Engineer: The target is TusB, a subunit of tRNA 5-methylaminomethyl-2-thiouridine synthase from Halomonas.

Target sequence: MKLHILNRSPASSQVPAQALSAMGPEDRLLLIEDGVQGALPALIHHYAAIPGRLYALREDLVARGLIGRCDGTVQVVDVDGFVTLTEEAEQTLSWY

Starting binder: SEELVALLTRPRPPYNDRRTRRDKRRLRRLVREFQEKGLDGLSEESIRQMIELVEKYPGPVQAIFAALLARWRAREAARSQ

Backbone model:
Amino acid sequence: MKLHILNRSPASSQVPAQALSAMGPEDRLLLIEDGVQGALPALIHHYAAIPGRLYALREDLVARGLIGRCDGTVQVVDVDGFVTLTEEAEQTLSWY
Amino acid sequence: SEELVALLTRPRPPYNDRRTRRDKRRLRRLVREFQEKGLDGLSEESIRQMIELVEKYPGPVQAIFAALLARWRAREAARSQ
């Protein structure tokens, strides 16, 4: 299993689509920084192919005033959860 | 700590890594120390180790410590109100 880390919003970049196309069936996607916008209901459709494997970083949601506004399918993790995801993955790929 | 902050704010290139078990343990230990002590409480040795680890793994490790820094700053700002 690989962890993909993405800091781009699907509203303003093609990088999220590139990350999705590179994901294997067990891979996880963690949204950080501006990428957390993709967790909002208006943008979640971009990630319809990976239900249950999409994560967003709590600290970045808080910083952007988005905490509590994520689609219900998104798993919100804090920094401790971020570290755990990187430990559980055999490899990380960063999409910046 | 100014050197660490400067490193954590640099642009990050796309990156692909496999971390060793030793480096995974180092990261967990350093994250715990940052959480307990904050930026201003880190020893020079811990700062040096964090810089070394970020330079080795600029994708995930830089992002983790950047998030810790942002959380600590938000808590400091809240305390000043």
């Amino acid at each position: 299993m690989k962890l993909h880390i993405l800091n781009r919003s699907p509203a303003s970049s093609q990088v999220p689509a590139q990350a999705l196309s590179a994901m294997g069936p067990e891979d996880r996607l963690l949204l950080i920084e501006d990428g957390v916008q993709g967790a909002l209901p208006a943008l979640i459709h971009h990630y319809a192919a990976i239900p249950g494997r999409l994560y967003a970083l709590r600290e970045d949601l808080v910083a952007r005033g988005l905490i509590g506004r994520c689609d219900g399918t998104v798993q919100v993790v804090d920094v401790d959860g971020f570290v755990t995801l990187t430990e559980e993955a055999e490899q990380t790929l960063s999409w910046y | 700590s100014e050197e660490l902050v400067a490193l954590l704010t640099r642009p990050r290139p796309p990156y692909n890594d496999r971390r060793t078990r030793r480096d995974k343990r180092r990261l967990r230990r350093l994250v715990r120390e940052f959480q307990e002590k904050g930026l201003d409480g880190l020893s020079e040795e811990s700062i040096r180790q964090m810089i070394e680890l970020v330079e080795k793994y600029p994708g995930p490790v830089q992002a983790i410590f950047a998030a810790l820094l942002a959380r600590w700053r938000a808590r400091e700002a809240a305390r000043s109100q």

Analyst: Every structure and outcome here is a computed prediction, untested by experiment.

Engineer: What does the binder mutant p.Arg19His/p.Arg28Leu do? Loop residue Arg19 hydrogen-bonds to target Thr86, while helical Arg28 touches target Val83, hydrogen-bonds to Thr84 and salt-bridges Glu87.

Analyst: Predicted binding is much weaker, with no reliable placement of the binder. Lost polar bonds may be responsible, but neither mutation is isolated.

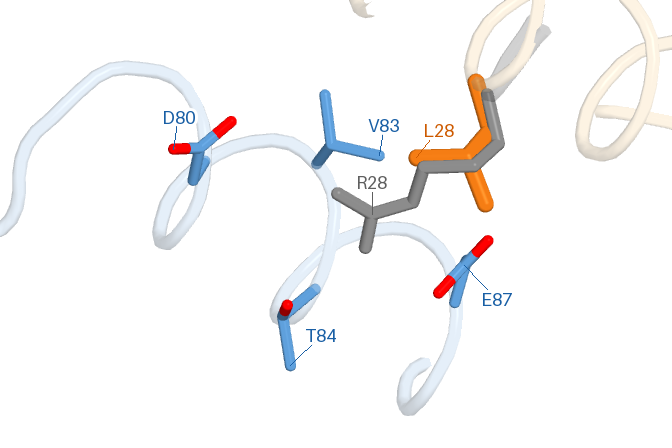
Binder p.Arg28Leu, old side chain gray and new orange, with target Asp80, Val83, Thr84 and Glu87 in blue. Each close-up shows one of several predicted models, with close polar atoms joined by dashes; the text goes by what most predictions agree on, which may be fewer bonds.

Engineer: What about p.Arg28His/p.Ala63Leu? Ala63, in the binder's last helix, rests against target Phe82.

Analyst: A large predicted loss, again without a dependable pose. Both mutants remove Arg28, which casts suspicion on that change.

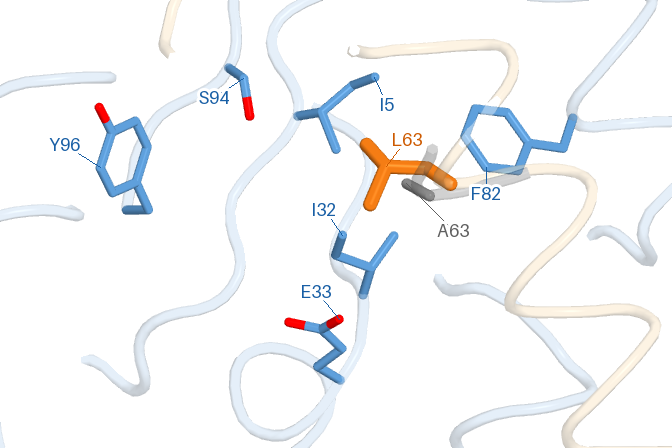
Binder p.Ala63Leu near target Ile32 and Phe82.

Engineer: And p.Ala63Leu/p.Leu68His? Leu68, on the same helix, contacts target Val79.

Analyst: This is predicted to impair binding. Leu63 reaches target Ile32 as well as Phe82, and His68 keeps Val79, but binder Gly59 loses its backbone hydrogen bond to target Tyr96. Leucine may crowd the interface, or histidine may suit a nonpolar neighbor poorly.

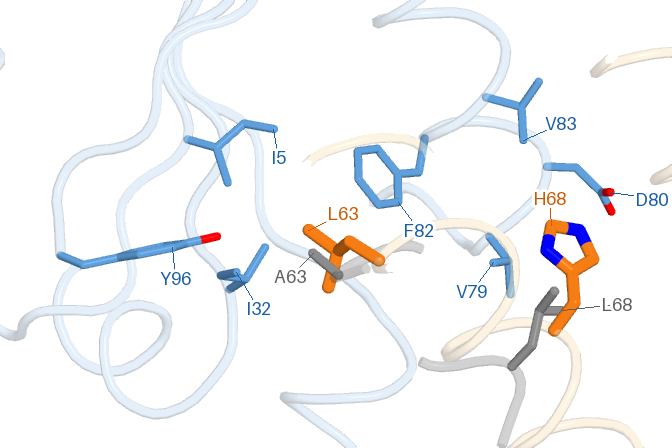
Binder p.Ala63Leu/p.Leu68His with target Ile32, Val79 and Phe82.

Engineer: What does p.Arg28Met do alone, beside target Val83, Thr84 and Glu87?

Analyst: Predicted binding is far weaker, and the pose is uncertain. Methionine is long but uncharged, so this acidic target helix probably needs arginine's charged, hydrogen-bonding tip.

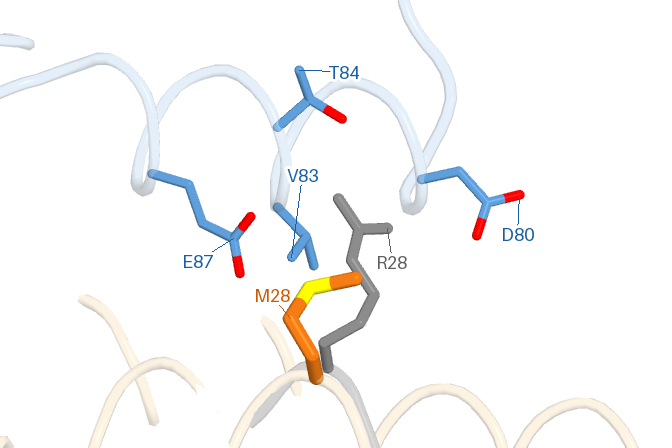
Binder p.Arg28Met facing target Asp80, Val83, Thr84 and Glu87.

Engineer: How about p.Arg19Tyr/p.Ile64Met? Arg19 bonds to target Thr86, and helical Ile64 lies against target Phe82 and Val83.

Analyst: A predicted loss. Tyr19 touches Thr86 without hydrogen bonding, and Met64 adds target Val79. Binder Lys24, Gln35 and Gly59 lose hydrogen bonds, which may outweigh the added contacts.

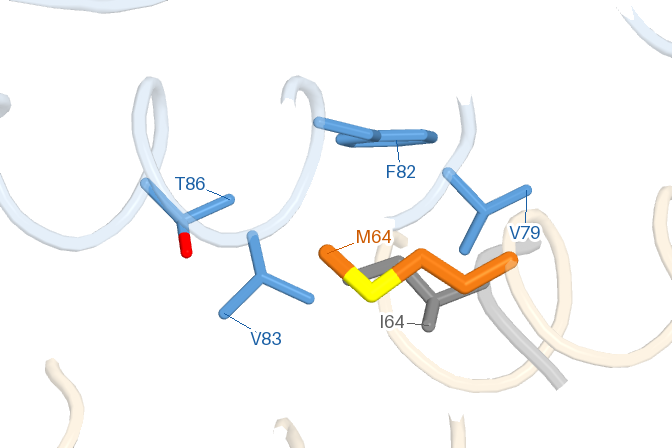
Binder p.Ile64Met among target Val79, Phe82 and Val83.

Engineer: And p.Val31Leu/p.Pro60His? These helical residues contact target Val83 and Thr92, respectively.

Analyst: Predicted binding is essentially unchanged, so the parent sequence stays. Leu31 keeps Val83, and His60 shifts to target Thr86. Binder Leu27 gains Val83 while Lys24 loses its hydrogen bonds, perhaps an even trade.

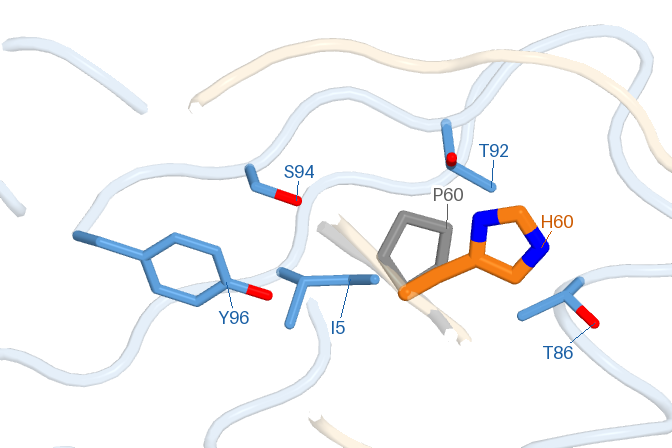
Binder p.Pro60His near target Thr86 and Thr92.

Engineer: What about p.Ala70Lys? Ala70, in the last helix, has no steady target contact.

Analyst: It is predicted to improve binding and becomes the parent sequence. Lys70 forms a salt bridge with target Asp60, apparently using a charge that alanine cannot reach.

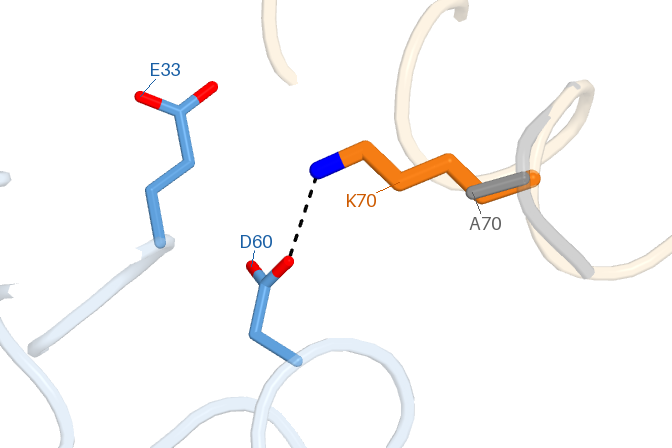
Binder p.Ala70Lys with target Glu33 and Asp60.

Engineer: Next is p.Lys24His/p.Gly59Met, both in helices. Lys24 hydrogen-bonds to the backbone of target Glu87 and Ala89, and Gly59 bonds to target Tyr96.

Analyst: The predicted loss is large. His24 still touches Glu87 and Met59 meets target Ser94, but those hydrogen bonds vanish. Histidine probably lacks lysine's reach, though either mutation could contribute.

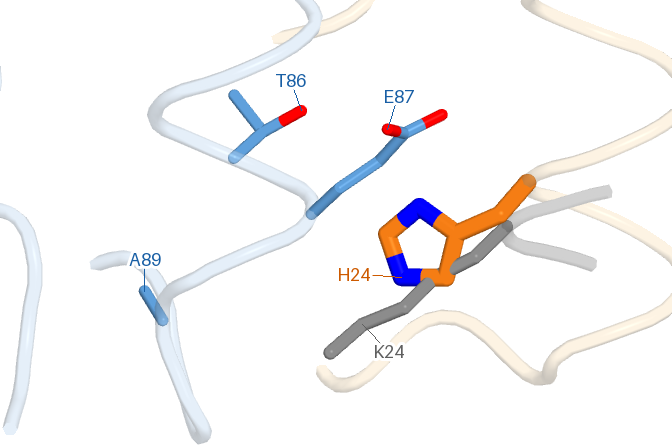
Binder p.Lys24His beside target Glu87 and Ala89.

Engineer: And p.Lys24Leu/p.Ala63Thr, changing that lysine and the alanine against target Phe82?

Analyst: Predicted binding is much weaker. Thr63 adds target Ile32, while Leu24 touches Glu87 but its side chain cannot hydrogen-bond. Both Lys24 replacements suggest its amine matters, although neither comes alone.

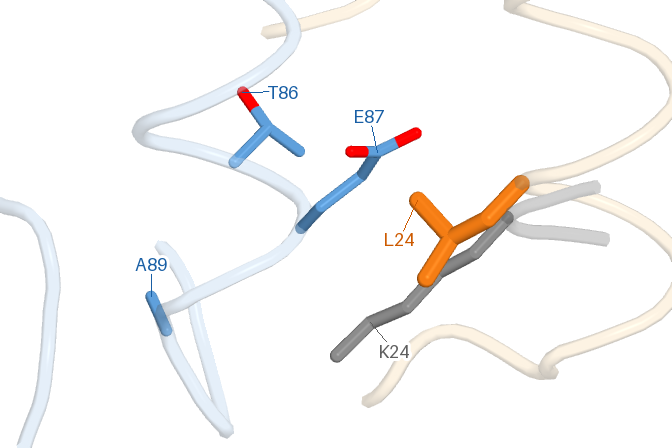
Binder p.Lys24Leu beside target Glu87 and Ala89.

Engineer: What of p.Arg71Gln/p.Arg79Ala, in the last helix? Arg71 salt-bridges target Glu59 and Asp80, whereas binder Arg79 makes no lasting contact.

Analyst: A predicted gain, and both mutations carry forward. Gln71 hydrogen-bonds to Glu59, and Ala79 stays off the interface. With salt bridges lost, the contacts don't explain the gain.

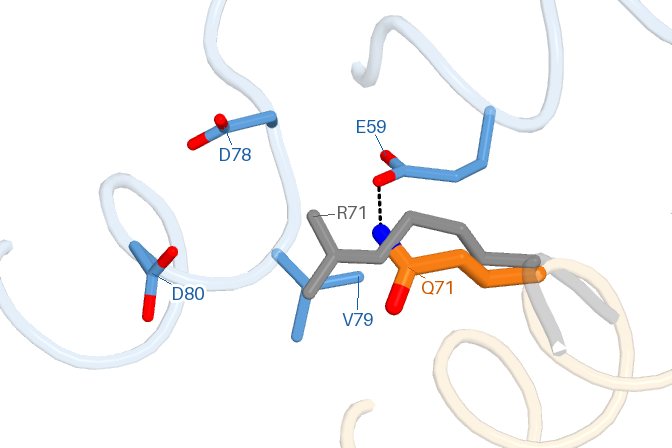
Binder p.Arg71Gln near target Glu59, Val79 and Asp80.

Engineer: How does p.Arg12Phe/p.Tyr15Phe fare? Loop residue Arg12 salt-bridges target Glu33, strand residue Tyr15 pairs with the backbone of target Ser94, and both touch Tyr96.

Analyst: It is predicted to impair binding greatly. Phe15 keeps the pairing, while Phe12 settles against target Ile5, Asn7, Ile32 and Ser94. Binder Gly59 and Lys70 lose their links to target Tyr96 and Glu33, so the new ring may displace its neighbors.

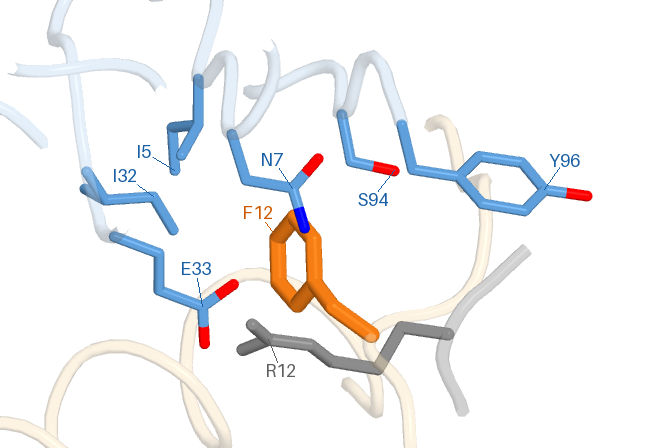
Binder p.Arg12Phe among target Ile5, Asn7, Ile32 and Ser94.

Engineer: And p.Pro60Gln/p.Gln71His? Pro60 touches target Thr92, and Gln71 bonds to target Glu59.

Analyst: Predicted binding is weaker. Gln60 adds target Thr86, and His71 contacts Glu59 without the hydrogen bond. Losing that bond, or partly burying a polar glutamine, could be the cost.

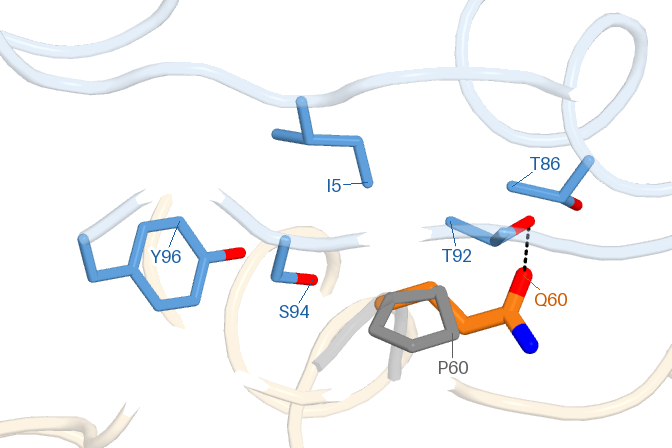
Binder p.Pro60Gln near target Thr86 and Thr92.

Engineer: What about p.Arg12Leu/p.Pro60Val? Arg12 meets target Glu33 and Tyr96, and Pro60 meets target Thr92.

Analyst: Predicted binding is stronger, making this the parent sequence. Leu12 keeps Tyr96 without the salt bridge, and Val60 contacts target Ile5, Thr86 and Thr92. A compact, branched side chain plausibly fills that patch better.

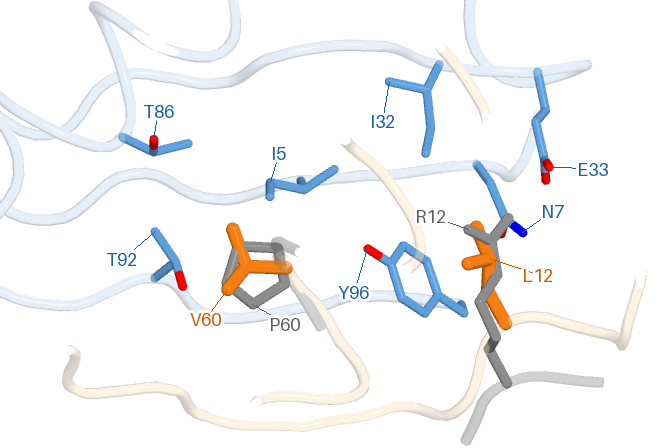
Binder p.Arg12Leu/p.Pro60Val with target Ile5, Thr86, Thr92 and Tyr96.

Engineer: And p.Arg28Asn? Arg28 now salt-bridges target Asp80 and Glu87, besides contacting Val83 and Thr84.

Analyst: A predicted loss. Asn28 manages only a hydrogen bond to Glu87, presumably because a short, neutral side chain cannot engage both acids.

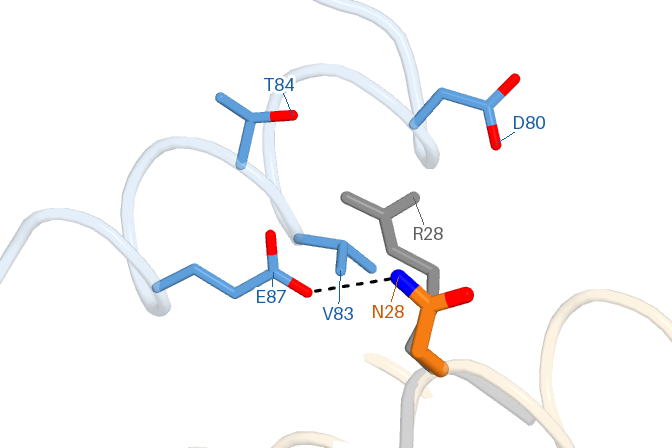
Binder p.Arg28Asn facing target Asp80, Val83, Thr84 and Glu87.

Engineer: What happens with the loop mutations p.Pro13Glu/p.Arg19Met? Pro13 grazes target Ser94 and Tyr96, and Arg19 hydrogen-bonds to target Thr86.

Analyst: They are predicted to improve binding, and both are kept. Glu13 and Met19 only brush those same residues. Binder Gln35 regains target Asp80 and Ile64 regains Val83, so the interface may settle differently, but the local contacts offer no explanation.

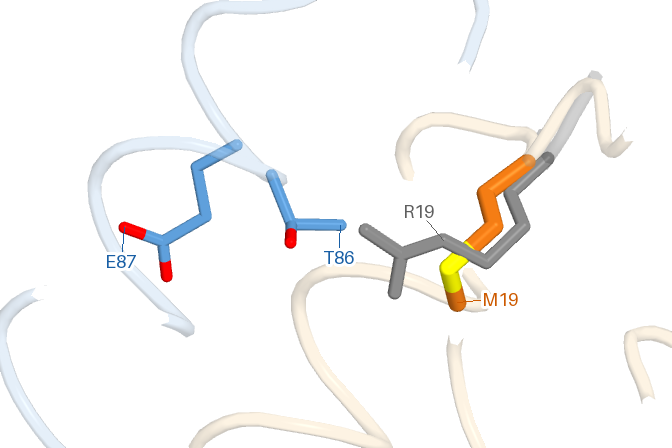
Binder p.Arg19Met beside target Thr86 and Glu87.

Engineer: And p.Val60Pro, restoring proline where valine contacts target Ile5, Thr86 and Thr92?

Analyst: Predicted binding weakens. Pro60 retains only Thr92, and some hydrogen bonding along the binder's strand goes. This isolates valine's advantage, likely its fuller packing.

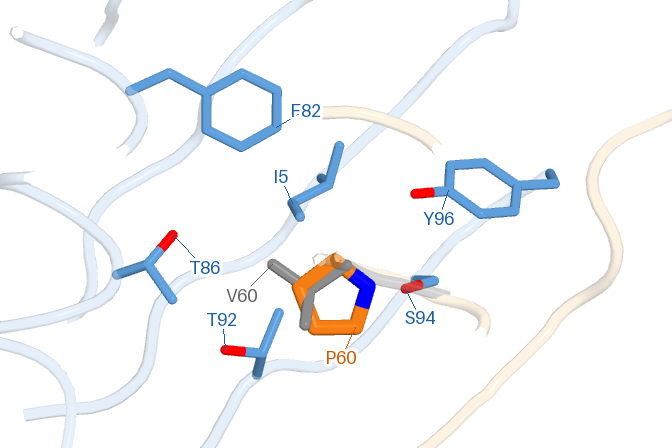
Binder p.Val60Pro with target Ile5, Thr86 and Thr92.

Engineer: What about p.Ala67Tyr/p.Lys70Tyr, in the last helix? Ala67 skims target Leu57, Glu59 and Val79, and Lys70 salt-bridges target Asp60.

Analyst: The pair is predicted to impair binding. Tyr67 contacts target Leu57 and Phe82 and hydrogen-bonds to Asp60, while Tyr70 scarcely reaches the target's Ala63. The added packing apparently cannot replace the salt bridge.

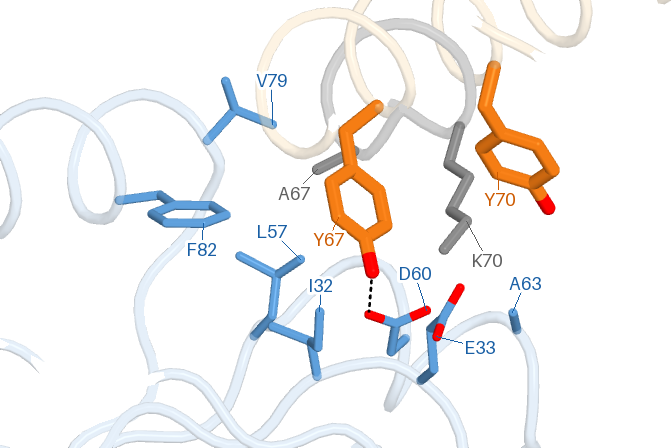
Binder p.Ala67Tyr/p.Lys70Tyr with target Leu57, Asp60, Ala63 and Phe82.

Engineer: Which design is best overall?

Analyst: The one carrying p.Arg12Leu/p.Pro13Glu/p.Arg19Met/p.Pro60Val/p.Ala70Lys/p.Arg71Gln/p.Arg79Ala. Its interface is confidently modelled, and its predicted binding is much stronger than the starting binder's.

Final binder: SEELVALLTRPLEPYNDRMTRRDKRRLRRLVREFQEKGLDGLSEESIRQMIELVEKYPGVVQAIFAALLKQWRAREAAASQ

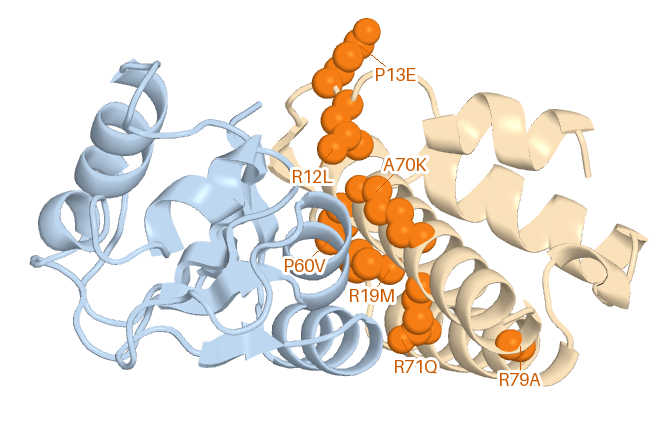
The final complex, target pale blue and binder pale orange, with side chains that differ from the start as orange spheres.

Engineer: So what does this target want from a binder?

Analyst: The predictions favor a binder strand whose residues 15 and 17 pair with the backbone of target Ser94 and Thr92. Beside it, they favor modest nonpolar side chains: binder Val60 against target Ile5, Thr86 and Thr92, and binder Ala63, Ile64 and Leu68 over target Val79, Phe82 and Val83.

Around that patch, they favor long, positive side chains: Arg28 for target Asp80 and Glu87, Lys70 for target Asp60, and probably Lys24 for the target backbone at Glu87 and Ala89. The arginines at binder positions 12, 19 and 71 are replaceable. The predictions argue against removing Arg28 and, less certainly because those mutations come paired, against enlarging Ala63 or putting aromatic rings at binder positions 12, 67 and 70, even where that adds contacts.